# Mutations at the interface between a minibinder and lumazine synthase

The target was bacterial 6,7-dimethyl-8-ribityllumazine synthase.

Target sequence: MATYQGDLSGQGLHIGIVVARFNEFVTSHLLAGARDALLRHGVAEGDIDVAWVPGSFEVPWAARRLAASGRYDAIVCLGCLIRGATSHYDLIAAEAARGIGAVGQESGVPAIFGVVTAESIEQAIERAGTKQGNKGADAAVSAIEMANLSRALEGRGRRRRRPPAPPAGPPPTQ

Starting minibinder sequence: GYSIESIANATGEENPEENRQVVEYFIRTVRREGREAFEEFKRMLERAEGYWRRFNELLLAALEEIVR

Co-folded model of the target and the binder:
Amino acid sequence: MATYQGDLSGQGLHIGIVVARFNEFVTSHLLAGARDALLRHGVAEGDIDVAWVPGSFEVPWAARRLAASGRYDAIVCLGCLIRGATSHYDLIAAEAARGIGAVGQESGVPAIFGVVTAESIEQAIERAGTKQGNKGADAAVSAIEMANLSRALEGRGRRRRRPPAPPAGPPPTQ
Amino acid sequence: GYSIESIANATGEENPEENRQVVEYFIRTVRREGREAFEEFKRMLERAEGYWRRFNELLLAALEEIVR
Repeated sequence: MATYQGDLSGQGLHIGIVVARFNEFVTSHLLAGARDALLRHGVAEGDIDVAWVPGSFEVPWAARRLAASGRYDAIVCLGCLIRGATSHYDLIAAEAARGIGAVGQESGVPAIFGVVTAESIEQAIERAGTKQGNKGADAAVSAIEMANLSRALEGRGRRRRRPPAPPAGPPPTQ
Repeated sequence: GYSIESIANATGEENPEENRQVVEYFIRTVRREGREAFEEFKRMLERAEGYWRRFNELLLAALEEIVR
């Protein structure tokens, strides 16, 4: 039986972060939590890039651009939607979820859904670094795990070799 | 000391209603729950950078007055 699991070491990983400006008090604290978690897990500060977008509707577009660049091992997607404060709440939340999911599936680069969807400003703040933890930090840890899982699955999927340097370069099958 | 409106307007006046709701939440919660809530909020609020740094500094000062 083979078990694949991404570890939580961020060493050597490059992480892109997309953060929506709408509800910026909340999203700035989600970003702070994400950066803190990445650093505590060993991601180098210079290997974290941040792209700001106007709102959660634009997050999948930017995430797709970062994923397609080939520069990142995973993408963290941060935003905040509050029912009653955000017109078209259900529509934007659904598109953010669908779009972020599509980025990961289409690109092969993990894209982590770290968009807070809340019933009130109180509930959103509680998920941005107080009573309910920090959803940005949680997303960052998930990004590390998924980046490392992706590398483990790719190494396994390279049949037939993982030898020392073969005469013509790369690998065998494993 | 500090009024909800003065803190909400401290970083500029874009979205003052959202800022007011944020300030109201923190003040209400610290008044209700005391120093334990203040210490938790301090850890959160000290992480901000950019424009939110000044807003958070004023907010923390107001919350600190409530617990002392």

All structures and binding effects described here were inferred by computation, not observed in experiments.

## The surface around target E24 and D36

The first step combined E18V and W52L in the binder, and predicted binding was essentially unchanged. Position 18, in helix 2, only grazed target N23 as glutamate, and grazed N23 and I121 as valine. In helix 4, L52 lay against target E24 and F25 as the tryptophan had, but could not replace its hydrogen bond to E24. That bond may have mattered little, although the mutations could also have offset each other. The starting design remained the running best.

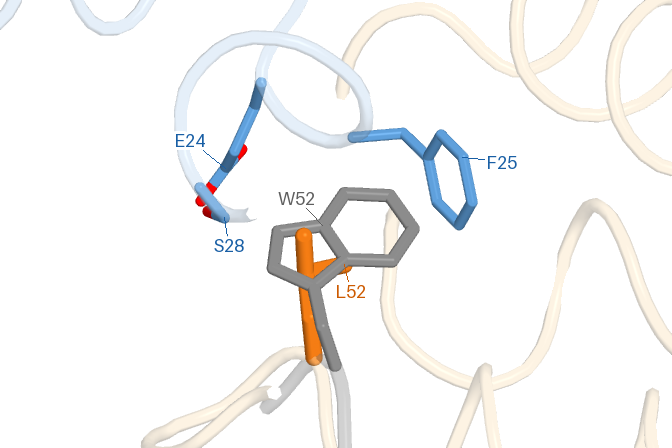
Binder W52L beside target E24, F25 and S28, with the old side chain in gray, the new one in orange and target residues in blue. Here and below, any dashes link polar atoms that lie close in one sampled model; the discussion ignores those that don't recur across predictions.

R47I and Y51R came next and together gave a predicted gain. Binder R47, in helix 3, had formed a salt bridge with target D36, whereas isoleucine rested on A32. Binder Y51 had lacked a steady partner, but arginine there paired with target E24. A nonpolar contact with alanine and a new charge pair were both plausible benefits, and this step could not separate them. Both mutations were carried forward.

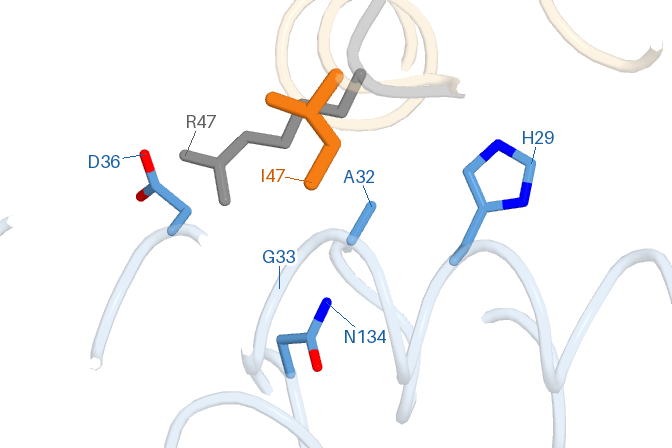
Binder R47I with target H29, A32, G33, D36 and N134.

## The hydrophobic patch at target I125 and F25

Y25W, made on this new running best, was expected to hurt and was not kept. Tyrosine and tryptophan at this helix 2 position both lay against target E122 and I125. The larger ring thus found no new partner, but the contacts did not explain why it fared worse.

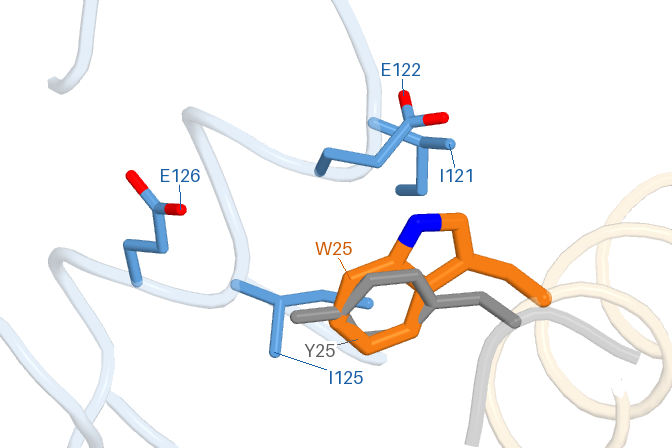
Binder Y25W with target I121, E122, I125 and E126.

With F55S, the design was expected to be a much weaker binder. The phenylalanine in helix 4 had pressed against target F25, while the small, polar serine made no lasting contact. Binder A48 gained a contact with target H29, but binder E40 lost its packing and backbone hydrogen bond with target K131, and binder W52 lost its hydrogen bond to target E24. Removing the ring probably uncovered part of the hydrophobic patch and shifted the binder's seating. F55 was retained.

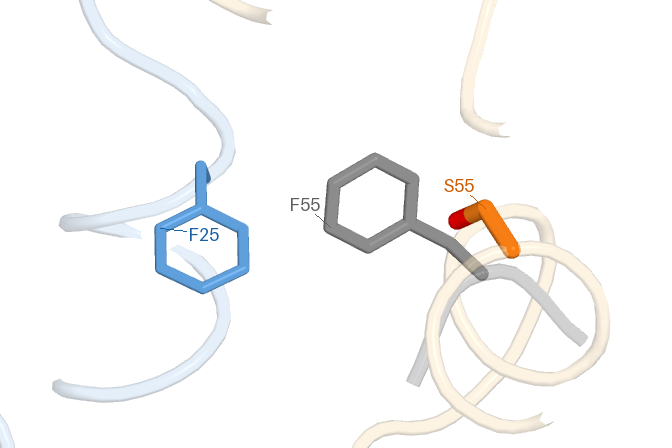
Binder F55S beside target F25.

L45T was expected to help, and it joined the running best. Leucine in helix 3 had touched target F25, whereas threonine had no steady contact with the target. Elsewhere, binder I47 now reached target D36, and binder E40 formed a salt bridge with target K131, giving up its backbone hydrogen bond there and its packing against T130 and K131. The benefit therefore seemed indirect, perhaps because a smaller residue let helix 3 settle differently.

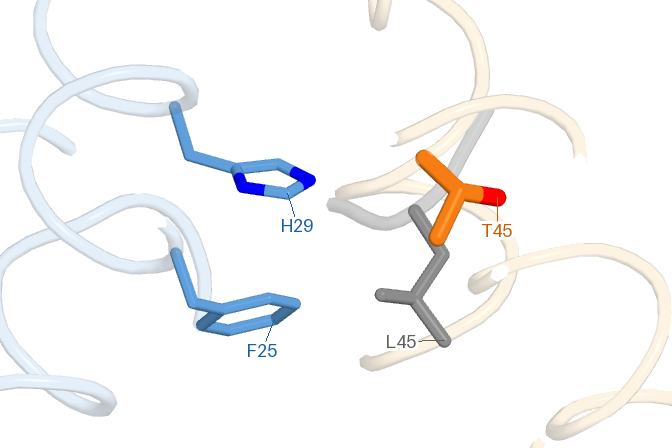
Binder L45T with target F25 and H29.

## The target loop from A128 to K131

The charge reversal E33R brought a predicted loss and was discarded. Binder E33 had formed a salt bridge with target K131. Arginine found no stable partner, and the bridge from binder E40 to the same lysine also disappeared. This suggested that the positively charged lysine was best met by acidic side chains.

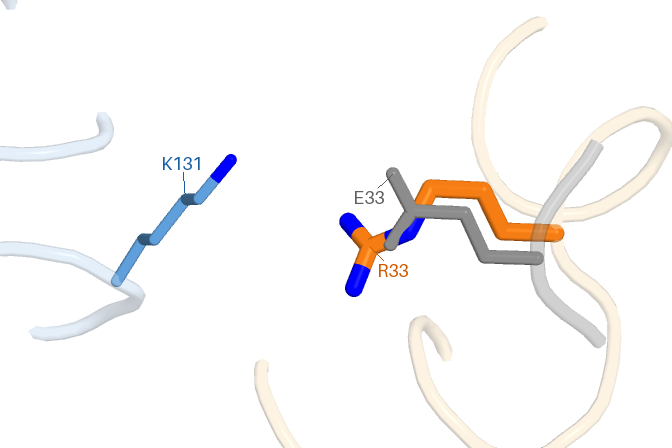
Binder E33R beside target K131.

The next step paired V22W with M44S, and the predicted loss was large. In the running best, binder V22 sat against target F25 and I125, while binder M44 stretched from target F25 and H29 to the loop residues A128, G129 and T130. The variant could not be placed reliably on the target, so its contacts were unknown. Added bulk at one site or lost nonpolar surface at the other could have been responsible, and neither mutation was kept.

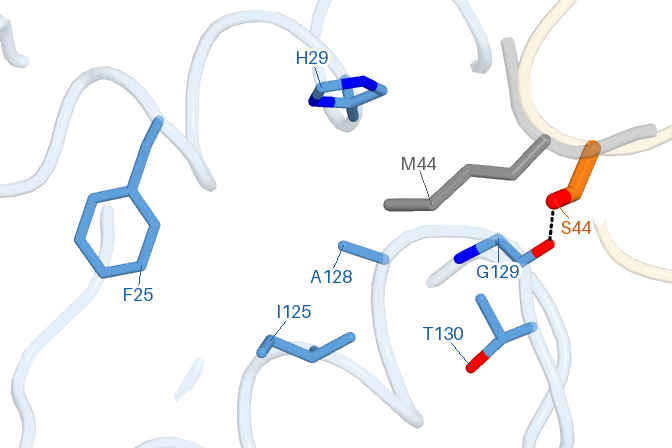
Binder M44S with target F25, H29, I125, A128, G129 and T130.

A design carrying Q21E and F41H was expected to be a weaker binder. In this comparison, binder position 21 had no steady contact in either form, and position 41 exchanged a faint contact with target F25 for one with T130. Binder E18 gained a hydrogen bond to the backbone of target E24, while binder M44 and A48 reached target I125 and H29, respectively. These additions did not account for the loss, and the running best stood.

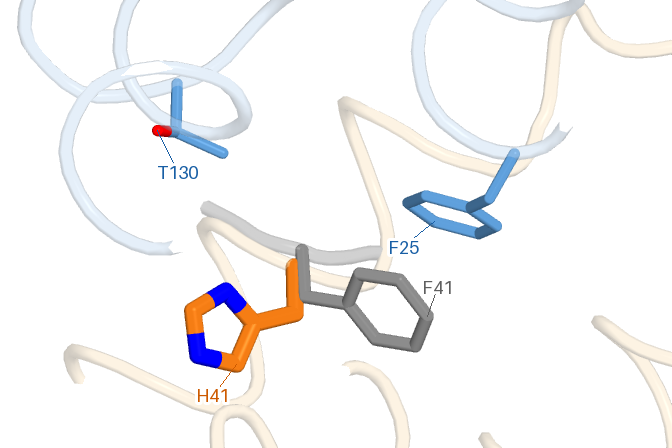
Binder F41H with target F25 and T130.

## The target helix from S28 to D36

W52V produced a predicted gain and was carried forward. Tryptophan had contacted target E24, F25 and S28 and donated a hydrogen bond to E24. Valine kept only the contacts with F25 and S28. A compact nonpolar group apparently sufficed, and may have fitted more easily beside the helix. The earlier neutral result with leucine was compatible with a dispensable indole ring, though it came with another mutation and in a different background.

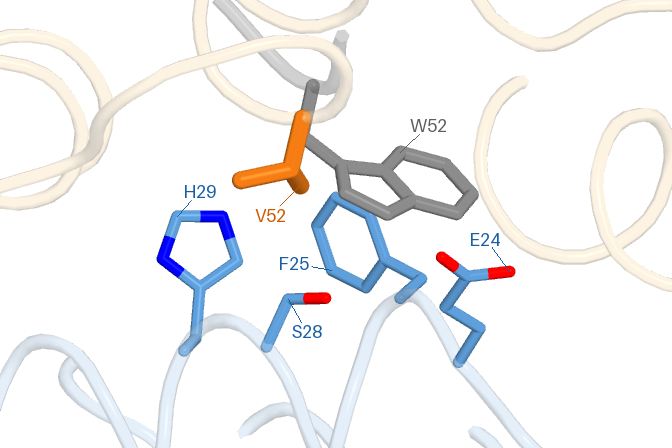
Binder W52V with target E24, F25, S28 and H29.

I47R, which restored the starting residue, was expected to hurt considerably. Isoleucine had covered target A32 and D36, but arginine touched only D36, without recovering its original salt bridge. Binder E40 also lost its bridge to target K131, binder M44 lost target A128, and binder R32 approached the like charge of K131. New contacts from binder V22 to target I121 and binder F26 to target T130 evidently did not compensate. I47 stayed, and this isolated reversal suggested that it had contributed to the earlier paired gain.

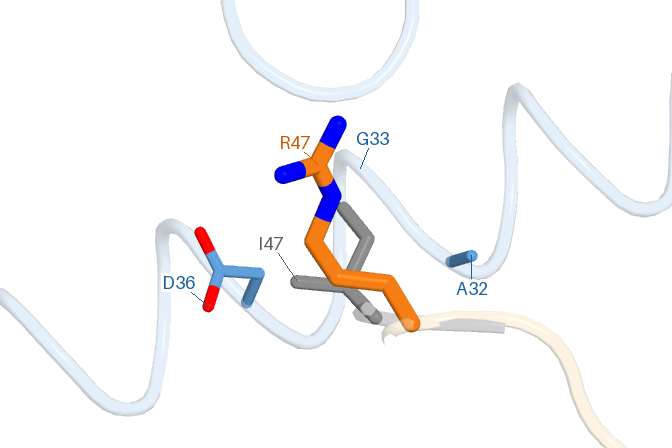
Binder I47R with target A32, G33 and D36.

## The core between target F25 and I125, and its rim

M44T alone led to a large predicted loss and was rejected. Methionine had linked target F25 and H29 with the loop from A128 to T130, whereas the threonine variant had no dependable modelled placement. A short, branched, polar side chain probably could not span that distance, which suggested that M44S might also have been damaging by itself.

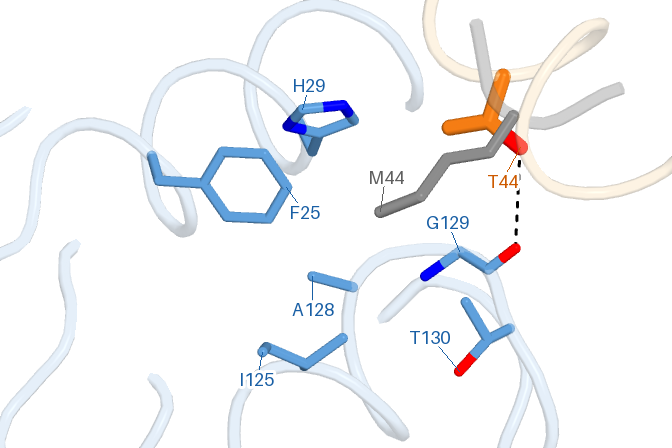
Binder M44T with target F25, H29, I125, A128, G129 and T130.

Combining V22T with M44L was expected to make a far weaker binder. Threonine preserved valine's contacts with target F25 and I125, though it brought a hydroxyl group to a nonpolar site. Leucine held only target H29 and G129, losing F25, A128 and T130. Binder E40 gained a hydrogen bond to the backbone of target K131, but binder I47 and V52 lost target D36 and F25, respectively, and binder R51 neared the like charge of target R21. The contacts pointed to leucine's shorter reach, without excluding a cost from threonine. Both mutations were dropped.

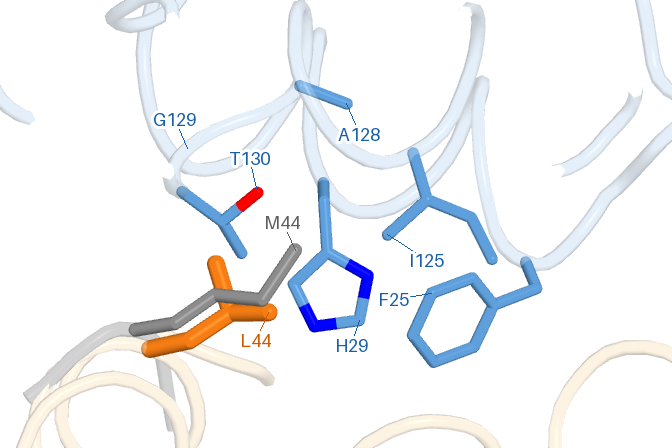
Binder M44L with target F25, H29, I125, A128, G129 and T130.

V22W on its own was also expected to hurt badly. Tryptophan kept target F25 and I125 and added V26 and H29, but its neighbours rearranged. Binder F26 left target F25 for T130, while binder N19 moved against F25. The hydrogen bond from binder Y25 to target E126 vanished, and target K131 lost its bridge with binder E40 as binder R32 drew near. The large ring seemed to gain its contacts at the expense of the surrounding fit, and valine remained in the running best.

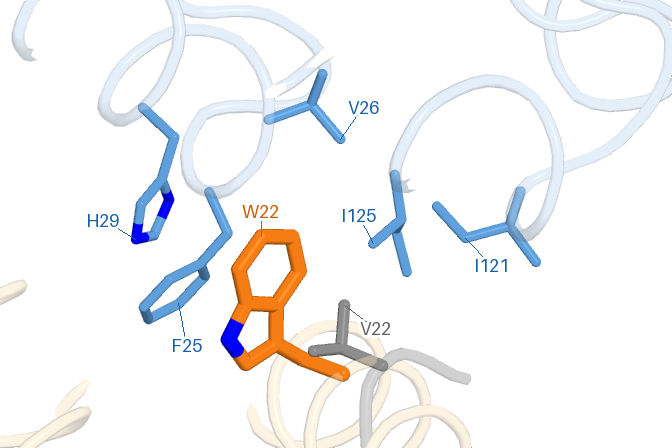
Binder V22W with target F25, V26, H29, I121 and I125.

R28E made no appreciable difference to predicted binding and was not adopted. Arginine in helix 2 had formed a salt bridge with target E122, and glutamate had no steady partner. The bridge was probably worth little, as is common when water competes for surface charges.

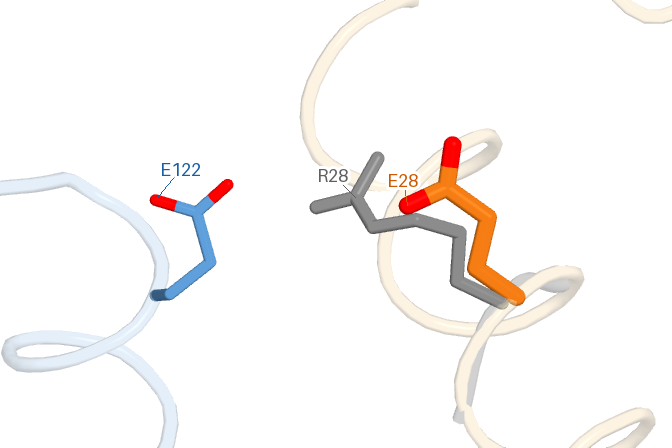
Binder R28E beside target E122.

For V22K together with E40N, the predicted loss was severe. Binder V22 had rested on target F25 and I125, and binder E40 had paired with target K131, but no trustworthy arrangement of the new complex emerged. Placing a charge in the hydrophobic core was a likely cost, and removing the acidic partner of K131 may have added to it. Neither mutation was carried forward.

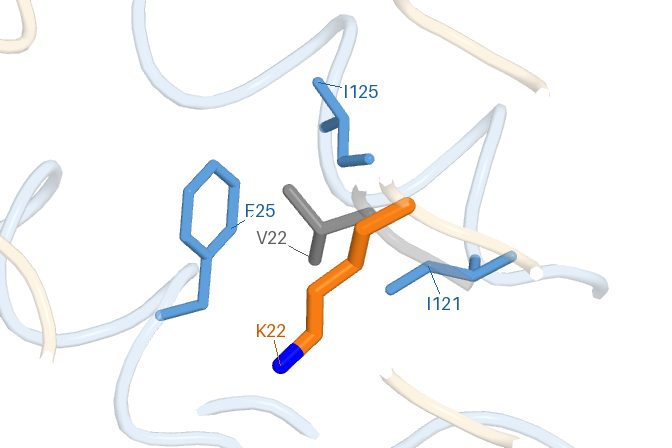
Binder V22K with target F25, I121 and I125.

## The interface as a whole

The best design overall carried L45T, R47I, Y51R and W52V. It was expected to be a much stronger binder than the starting design, and its interface was modelled with confidence.

Final sequence: GYSIESIANATGEENPEENRQVVEYFIRTVRREGREAFEEFKRMTEIAEGRVRRFNELLLAALEEIVR

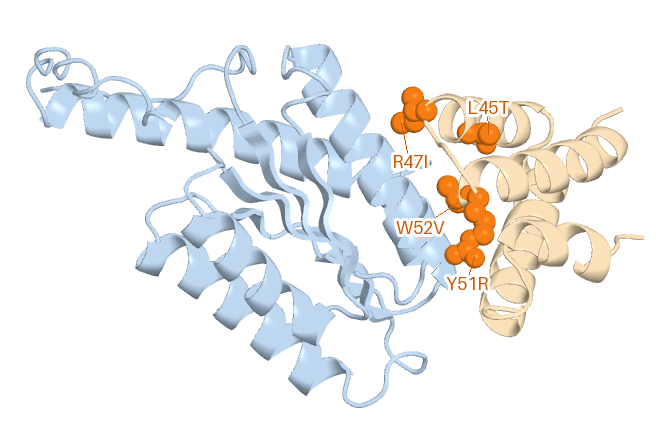
The final complex, with the target in pale blue, the binder in pale orange and the side chains that differ from the start as orange spheres.

The predictions favored a closely fitted hydrophobic core around target F25 and I125. On the binder, this meant a small nonpolar valine at 22, a long, flexible methionine at 44 and an aromatic ring at 55, alongside the untested F26. Tyrosine was preferred to tryptophan at 25. Smaller branched residues suited the neighbouring positions: threonine at 45, isoleucine at 47 and valine at 52.

At the rim, the predictions favored an acidic residue at binder position 33 facing target K131. Binder E40 and R51 also formed salt bridges, to target K131 and E24 respectively, although neither position was varied alone. The changes to avoid, on this computed evidence, were bulk and probably charge at 22, shorter side chains at 44, loss of the ring at 55, and arginine at 33 or 47.